Reading a nanobody interface on a GIY-YIG domain protein

How does a binder cover a surface that mixes oily side chains with charged and polar ones? Burying the oily groups is favorable, but a polar group stripped of water needs a new partner. That is the problem posed by this site on a GIY-YIG domain-containing protein from Bacteria candidate phyla. All structures and changes in binding described here are computed, not measured.

Target sequence: MPFVYILKSLKDGRYYIGSTINIQQRLKSHQDGYNHSTKRMGRLELVLYQEYDTIQKARKIEIKLKRLKRHDYIDKIVKDGHINIRP

Starting nanobody: QVQLQESGGGLVQAGGSLTLSCAVSGLTLRISAMGWFRQAPGKEREFVAAIYIIIGLKYYTDSVKGRFTISRDNAKNTVFLQMNSLKPEDTAVYYCAASSSNQVTSYSQQGLYKYWGQGTQVTVSS

Structure prediction before any mutation:
Amino acid sequence: MPFVYILKSLKDGRYYIGSTINIQQRLKSHQDGYNHSTKRMGRLELVLYQEYDTIQKARKIEIKLKRLKRHDYIDKIVKDGHINIRP
Amino acid sequence: QVQLQESGGGLVQAGGSLTLSCAVSGLTLRISAMGWFRQAPGKEREFVAAIYIIIGLKYYTDSVKGRFTISRDNAKNTVFLQMNSLKPEDTAVYYCAASSSNQVTSYSQQGLYKYWGQGTQVTVSS
């Protein structure tokens, strides 16, 4: 099942944005330090996730979120509890 | 409309166990999270446990870790709270709550949950 998810580093508060078809396995990989993109971020907290009907749509959303490059935009999305950006 | 019905409350001696159930009916929205809260006489309602249904993450308040287990029946819209090693301070009305929000950082906040049951009394005597 495709998801976009947002992690927050407990170390420095930086966000990581990802997409996956297996969110449980992907979250375990991040927490266990086997994910190269996040293993240096310290302890991670899942702060938001959202289901999409295809991985292609989830990937497009992931890319758009990464392009925002604004911590405060991601803060608002997490506080709202929804990603309202269209793929 | 979403309706929540708790069951399984009652009187139990300290050290005993109870299992609370919460049945969800009338559901037309996907419920993403379910939680248990409790309110002792004269106290504020407090967080006990939560489960995010699809992703399987579980959360507990510190005072119940190791004693309480939240779980879900995969085939039904029913959530359980297994309460072991009960103490008199666990005495409270226990409320089931549900949310359609995928926000995770607010799992312990009442405001995340839009749907509430009417509560079931748990009384632990010494």

Numbering runs sequentially along each chain, not by an antibody scheme. At the start, the binder's CDR2 loop rests against target F3, L46 and Y49 on strands and I23 and Q24 on a helix. Its CDR3 loop runs along target L46 to Y49 and reaches V78 and K79. Each variant is made from the best design so far and compared with it.

Problem. Which direction does predicted binding move with T105A in CDR3?

Solution. Upward. Threonine packs against target V47; alanine keeps that contact and adds a backbone-to-backbone hydrogen bond with the same residue. The smaller side chain probably lets the main chains draw closer. T105A is carried forward.

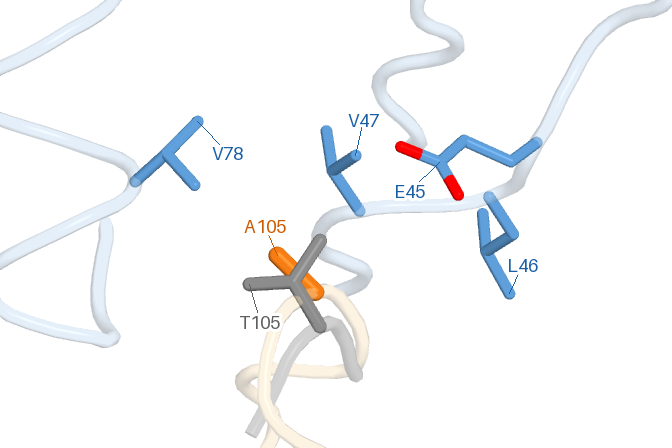
T105A near target E45, L46, V47 and V78, with the old side chain gray, the new one orange and target residues blue. Here and below, any dashes link polar atoms that lie close in one sampled model; only those that persist from model to model count as bonds in the text.

Problem. How would R30S in CDR1, Y52F and I54K in CDR2, and Q103L in CDR3 together change the interaction with the target?

Solution. They are predicted to strengthen it. Binder position 30 gives up its salt bridge to target E51, and K54 takes over that partner in place of isoleucine's packing on target F3. F52 only grazes target Y49, where tyrosine packed against it. Position 103 trades hydrogen bonds to the backbone of target V78 and K79 for packing on L48, V78 and G81, a nonpolar patch that plausibly suits leucine. No single substitution can be credited, and all four are kept.

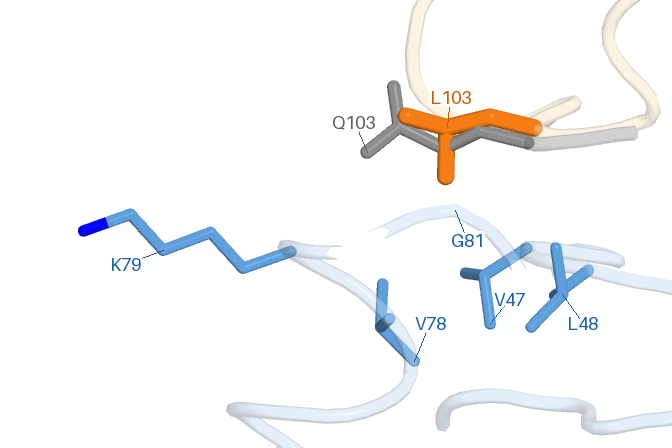
Q103L beside target V47, L48, V78, K79 and G81.

Problem. True or false: S32D in CDR1 makes the nanobody a weaker binder of the target.

Solution. True, and by a wide predicted margin. Both side chains only brush target Y49. Although binder F52 now packs on that ring, N102 loses its hydrogen bond to the Y49 side chain, and L103 leaves target L48 and V78. A charge here may unsettle the neighboring CDR3. Serine stays.

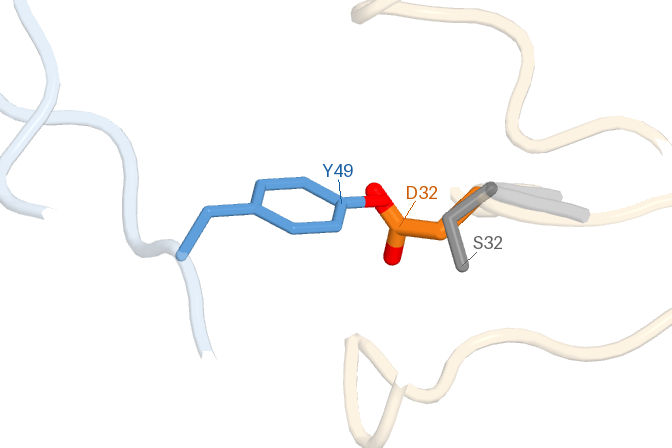
S32D beside target Y49.

Problem. Does binding get worse or better with K54A in CDR2 plus S100R, N102E and A105S in CDR3?

Solution. Much worse, the prediction says. A54 cannot bridge to target E51 and merely skims F3 and Y49. E102 still packs on target Y49 but lacks asparagine's hydrogen bonds to it. Binder position 100 has no steady contact either way, S105 keeps alanine's contacts, and F52 gains packing on Y49. The lost polar links are the likeliest causes, though neither is isolated. The variant is dropped.

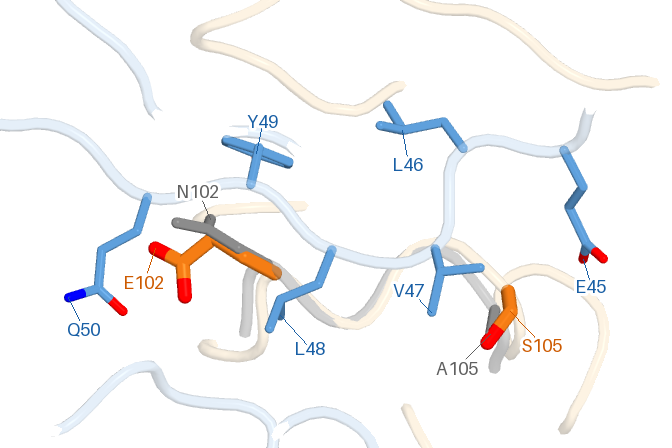
N102E and A105S along target residues E45 to Q50.

Problem. Which way does binding move with I31V in CDR1, G56N in CDR2, and Y107R and S108D in CDR3?

Solution. Upward, as modelled. Y107 has no steady partner, whereas R107 forms a salt bridge with target E45. Binder F52 also settles against target Y49. Position 56 grazes target Q24 before and after, and positions 31 and 108 remain without steady contacts. The new charge pair is an appealing explanation, but the gain belongs to the group, which becomes the best design so far.

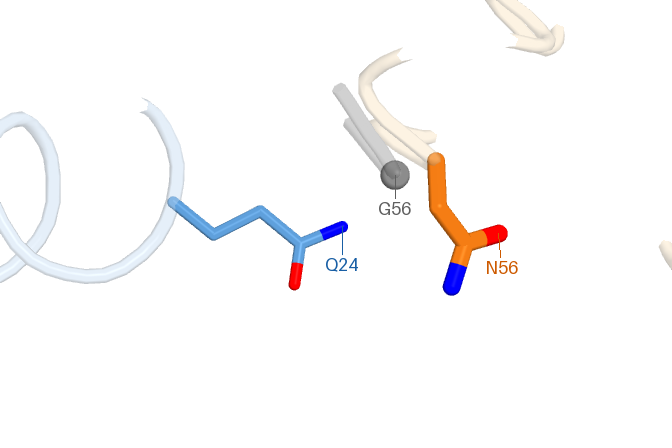
G56N beside target Q24.

Problem. How would N56D in CDR2 change the interaction?

Solution. It is expected to weaken it. Both residues make only glancing contact with target Q24, so the contacts do not explain the decline. Aspartate may be costlier to shield from water than a neutral residue. Asparagine is retained.

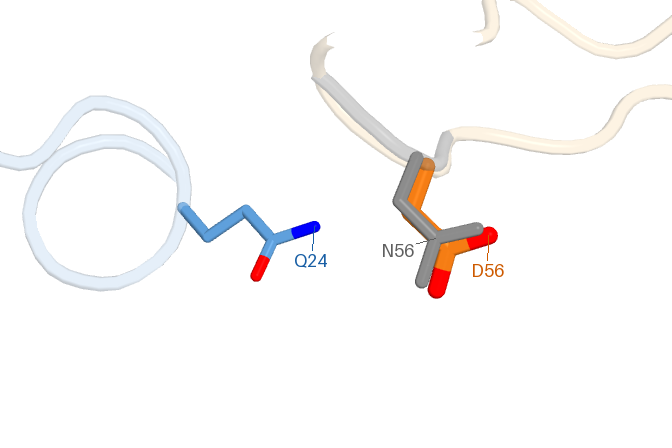
N56D beside target Q24.

Problem. True or false: T28I in CDR1 makes the nanobody a weaker binder.

Solution. False; predicted binding barely shifts. Neither residue has a steady contact with the target, so the oilier side chain apparently has nothing to bury itself against. T28I is not adopted.

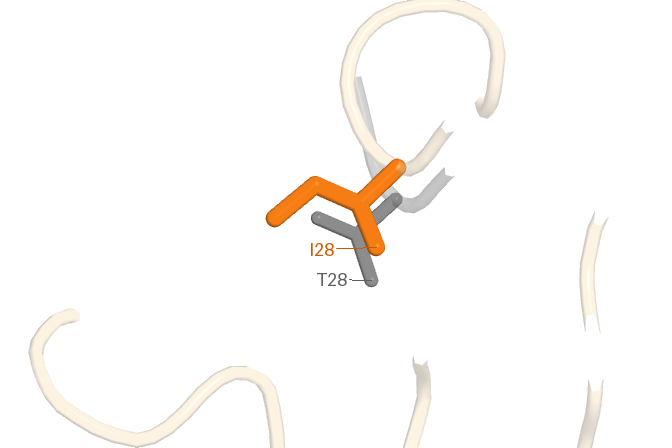
T28I, with no target residue close enough to be drawn.

Problem. Is binding worse or better with N102G in CDR3?

Solution. Far worse, most likely, and the complex can no longer be modelled with confidence. Asparagine packs on target Y49 and hydrogen-bonds to both its backbone and its side chain. Glycine removes the amide and makes the loop more flexible. This lone substitution suggests that N102 is an anchor, and it stays.

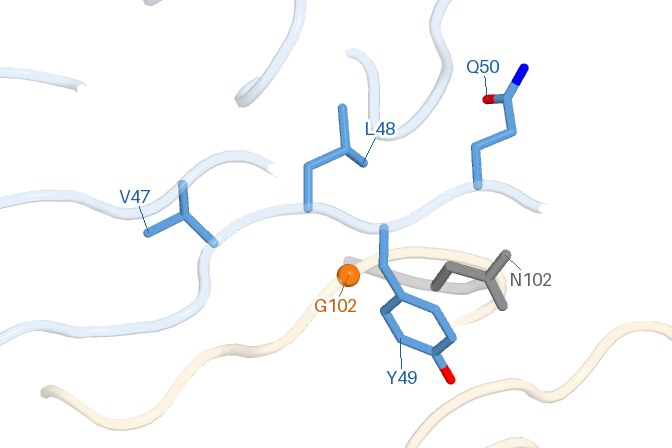
N102G near target V47, L48, Y49 and Q50.

Problem. Which direction does binding move with I55Y in CDR2?

Solution. Sharply downward in the prediction, with no reliable placement on the target. Isoleucine nestles among target F3, I23 and Y49 while its backbone hydrogen-bonds to Q24. That oily hollow probably cannot take a longer, rigid ring tipped with a hydroxyl. Isoleucine is kept.

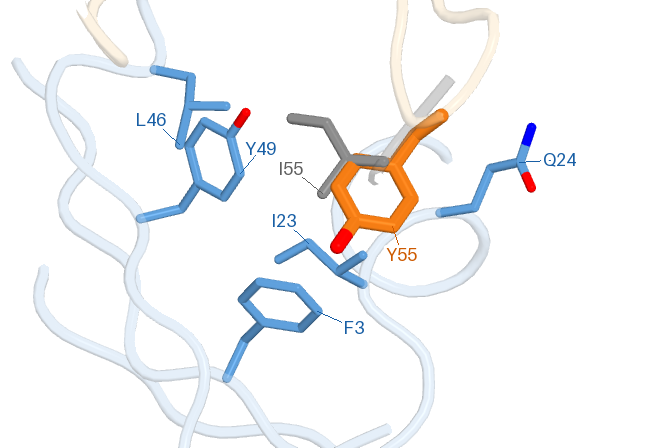
I55Y among target F3, I23, Q24, L46 and Y49.

Problem. What would Y59N in CDR2 do to the interaction?

Solution. It would weaken it greatly, by computation. Tyrosine only grazes target L46 and asparagine has no steady contact, but the effects spread. Binder F52 stops packing on target Y49, N102 exchanges its bond to the Y49 side chain for a backbone-to-backbone one, and A105 loses its hydrogen bond with target V47. Y59 may brace the binding loops, and it remains.

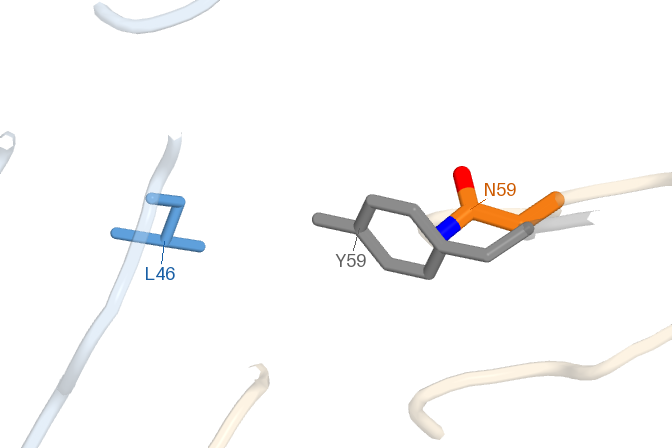
Y59N beside target L46.

Problem. True or false: I55Y and N56F in CDR2, with L103R and V104F in CDR3, make a weaker binder.

Solution. True; it is predicted to be far weaker, with no trustworthy bound arrangement. Binder V104 normally packs on target L46, V47 and Y49 and pairs its backbone with V47, so phenylalanine may crowd the strand. R103 offers a charge to leucine's nonpolar patch, and F56 adds bulk near target Q24. Yet I55Y is very damaging alone, so the others cannot be judged separately. None is kept.

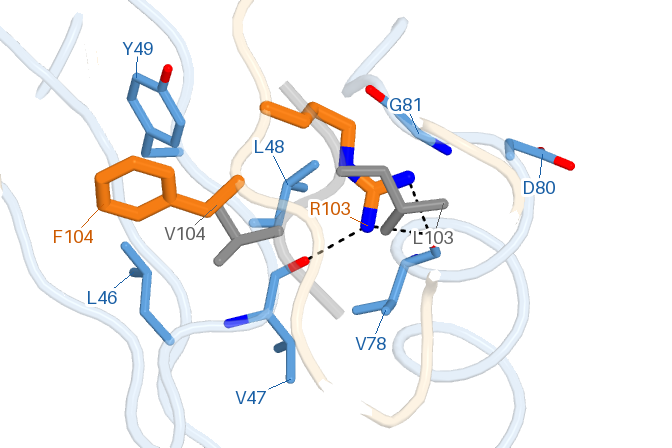
L103R and V104F near target L46 to Y49, V78, D80 and G81.

Problem. Does binding get worse or better with F52Y, K54R and L57M in CDR2 plus N102D in CDR3?

Solution. Much worse, most likely, and the modelled placement is too uncertain to read contacts from. Each substitution looks mild: binder position 52 stays aromatic, 54 stays positive, and 57, which skims target L27 and L46, stays nonpolar. Aspartate, however, cannot donate a side-chain hydrogen bond as asparagine can. That makes N102D a suspect, though an unconfirmed one. The set is discarded.

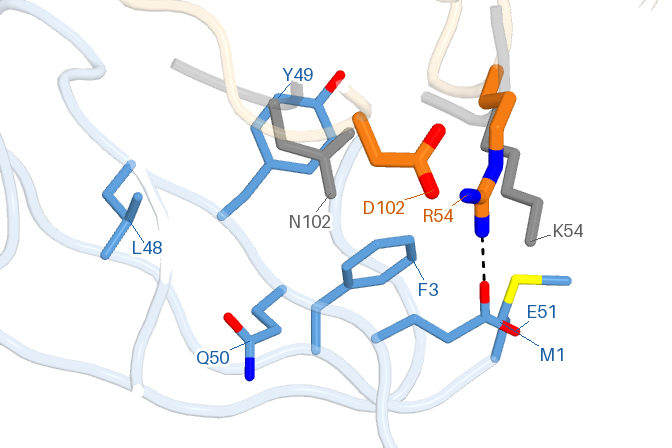
N102D and K54R near target M1, F3 and L48 to E51.

Problem. Which way does binding move with F52Y and Y59F in CDR2 and L103T and A105L in CDR3?

Solution. Steeply downward, as computed. Y52 still packs on target Y49, while F59 loses the light touch on L46. T103 replaces leucine's packing with a hydrogen bond to the backbone of target V78. L105 loses its hold on target V47, consistent with little room there. Binder S32 and N102 gain backbone hydrogen bonds to target Y49 and G81 respectively, but N102 lets go of the Y49 side chain. The blame cannot be divided, and the variant is set aside.

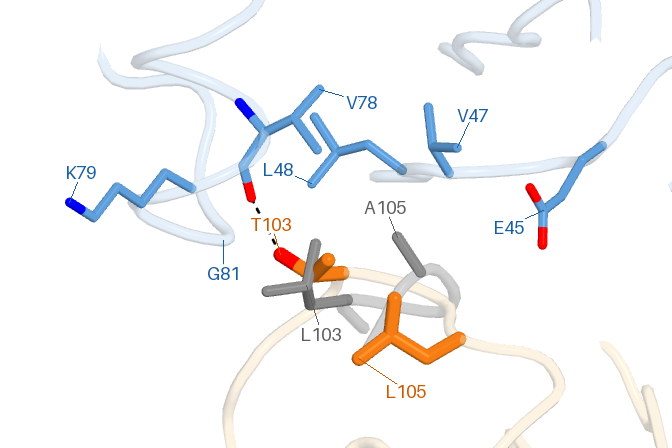
L103T and A105L near target E45, V47, L48, V78, K79 and G81.

Problem. How would Q110L in CDR3 change the interaction?

Solution. It is not expected to change it appreciably. Neither glutamine nor leucine makes steady contact with the target, so belonging to a binding loop does not put a residue in the interface. Glutamine stays.

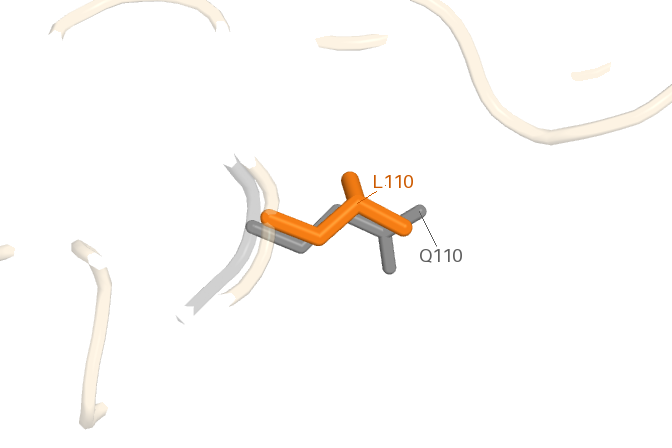
Q110L, with no target residue near enough to be shown.

Problem. True or false: K54Y in CDR2 makes the nanobody a weaker binder.

Solution. True; predicted binding falls a long way. Lysine's salt bridge with target E51 disappears, and tyrosine finds no steady contact in return. With only this position changed, the result supports the value of the charge pair. Lysine is retained.

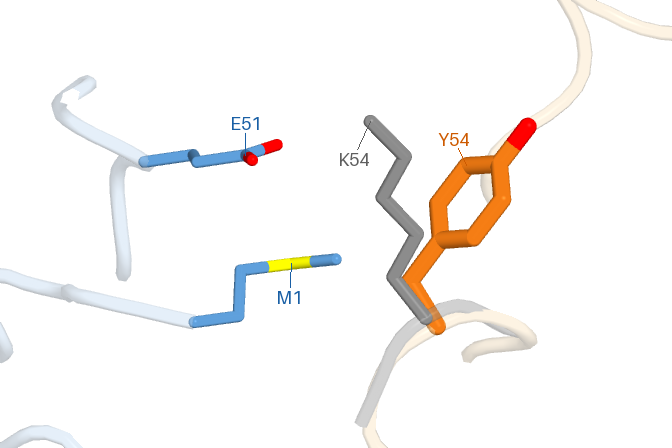
K54Y near target M1 and E51.

Problem. Is binding worse or better with F52I in CDR2?

Solution. Far worse, according to the model. Isoleucine still packs on target Y49, but binder N102 loses its hydrogen bonds to that residue and L103 slips off target L48. A flat ring may support this arrangement in a way that a branched side chain cannot. Phenylalanine stays.

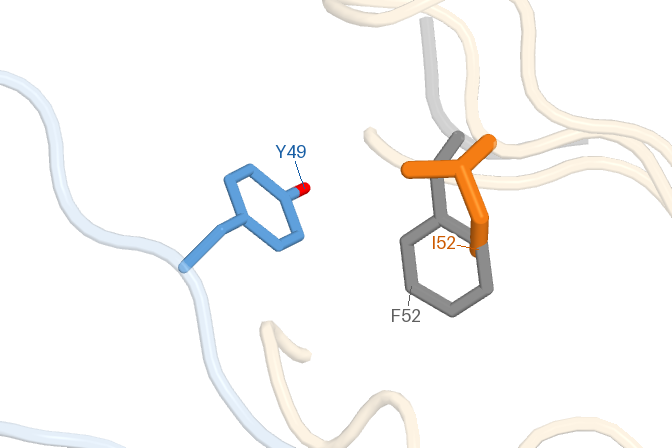
F52I beside target Y49.

Problem. Which direction does binding move with Q110V in CDR3?

Solution. Nowhere; the prediction stays about flat. Valine, like glutamine and leucine, has no steady target contact here, and it is not adopted.

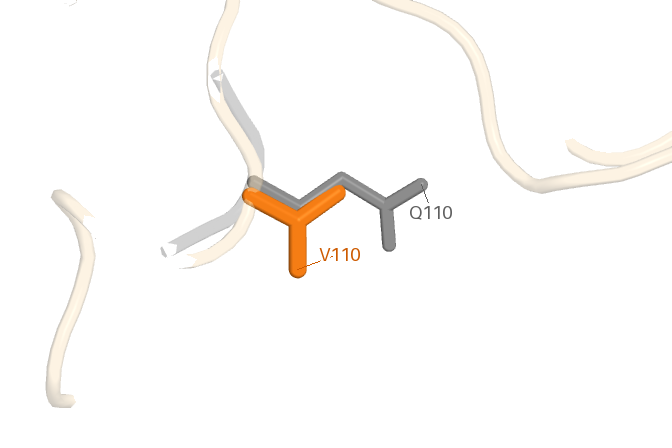
Q110V, with no target residue within drawing range.

The best design overall carries T105A, then R30S, Y52F, I54K and Q103L, then I31V, G56N, Y107R and S108D. It is predicted to bind far better than the starting nanobody, with a confidently modelled interface.

Final nanobody: QVQLQESGGGLVQAGGSLTLSCAVSGLTLSVSAMGWFRQAPGKEREFVAAIFIKINLKYYTDSVKGRFTISRDNAKNTVFLQMNSLKPEDTAVYYCAASSSNLVASRDQQGLYKYWGQGTQVTVSS

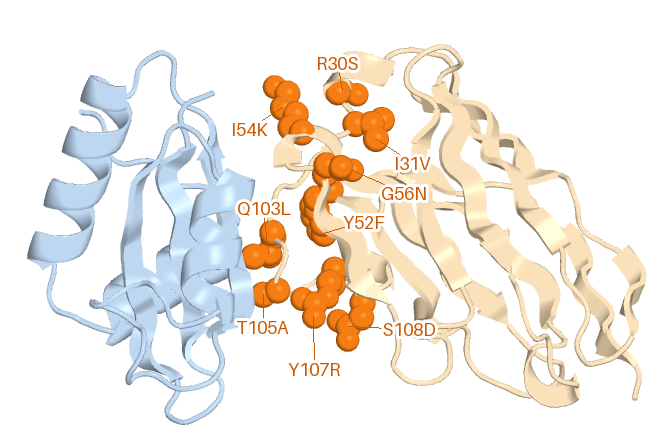
The whole final complex, with the target pale blue, the binder pale orange and side chains that differ from the start as orange spheres.

What does this target want? The predictions favor a binder built around target Y49, with an aromatic ring at binder position 52, an asparagine at 102 for hydrogen bonding, and an isoleucine at 55 that also meets target F3 and I23. They favor valine at 104 and a small alanine at 105, pairing their backbones with target V47. Lysine at 54 answers target E51. Leucine at 103 against target L48, V78 and G81, and arginine at 107 against E45, also fit, though each arrives as part of a group.

The predictions argue against aspartate at binder positions 32 and 56, tyrosine at 54 or 55, isoleucine at 52 and glycine at 102. They also favor keeping Y59, slight as its own contact is. Nonpolar substitutions at 28 and 110, away from the target, bring no predicted gain.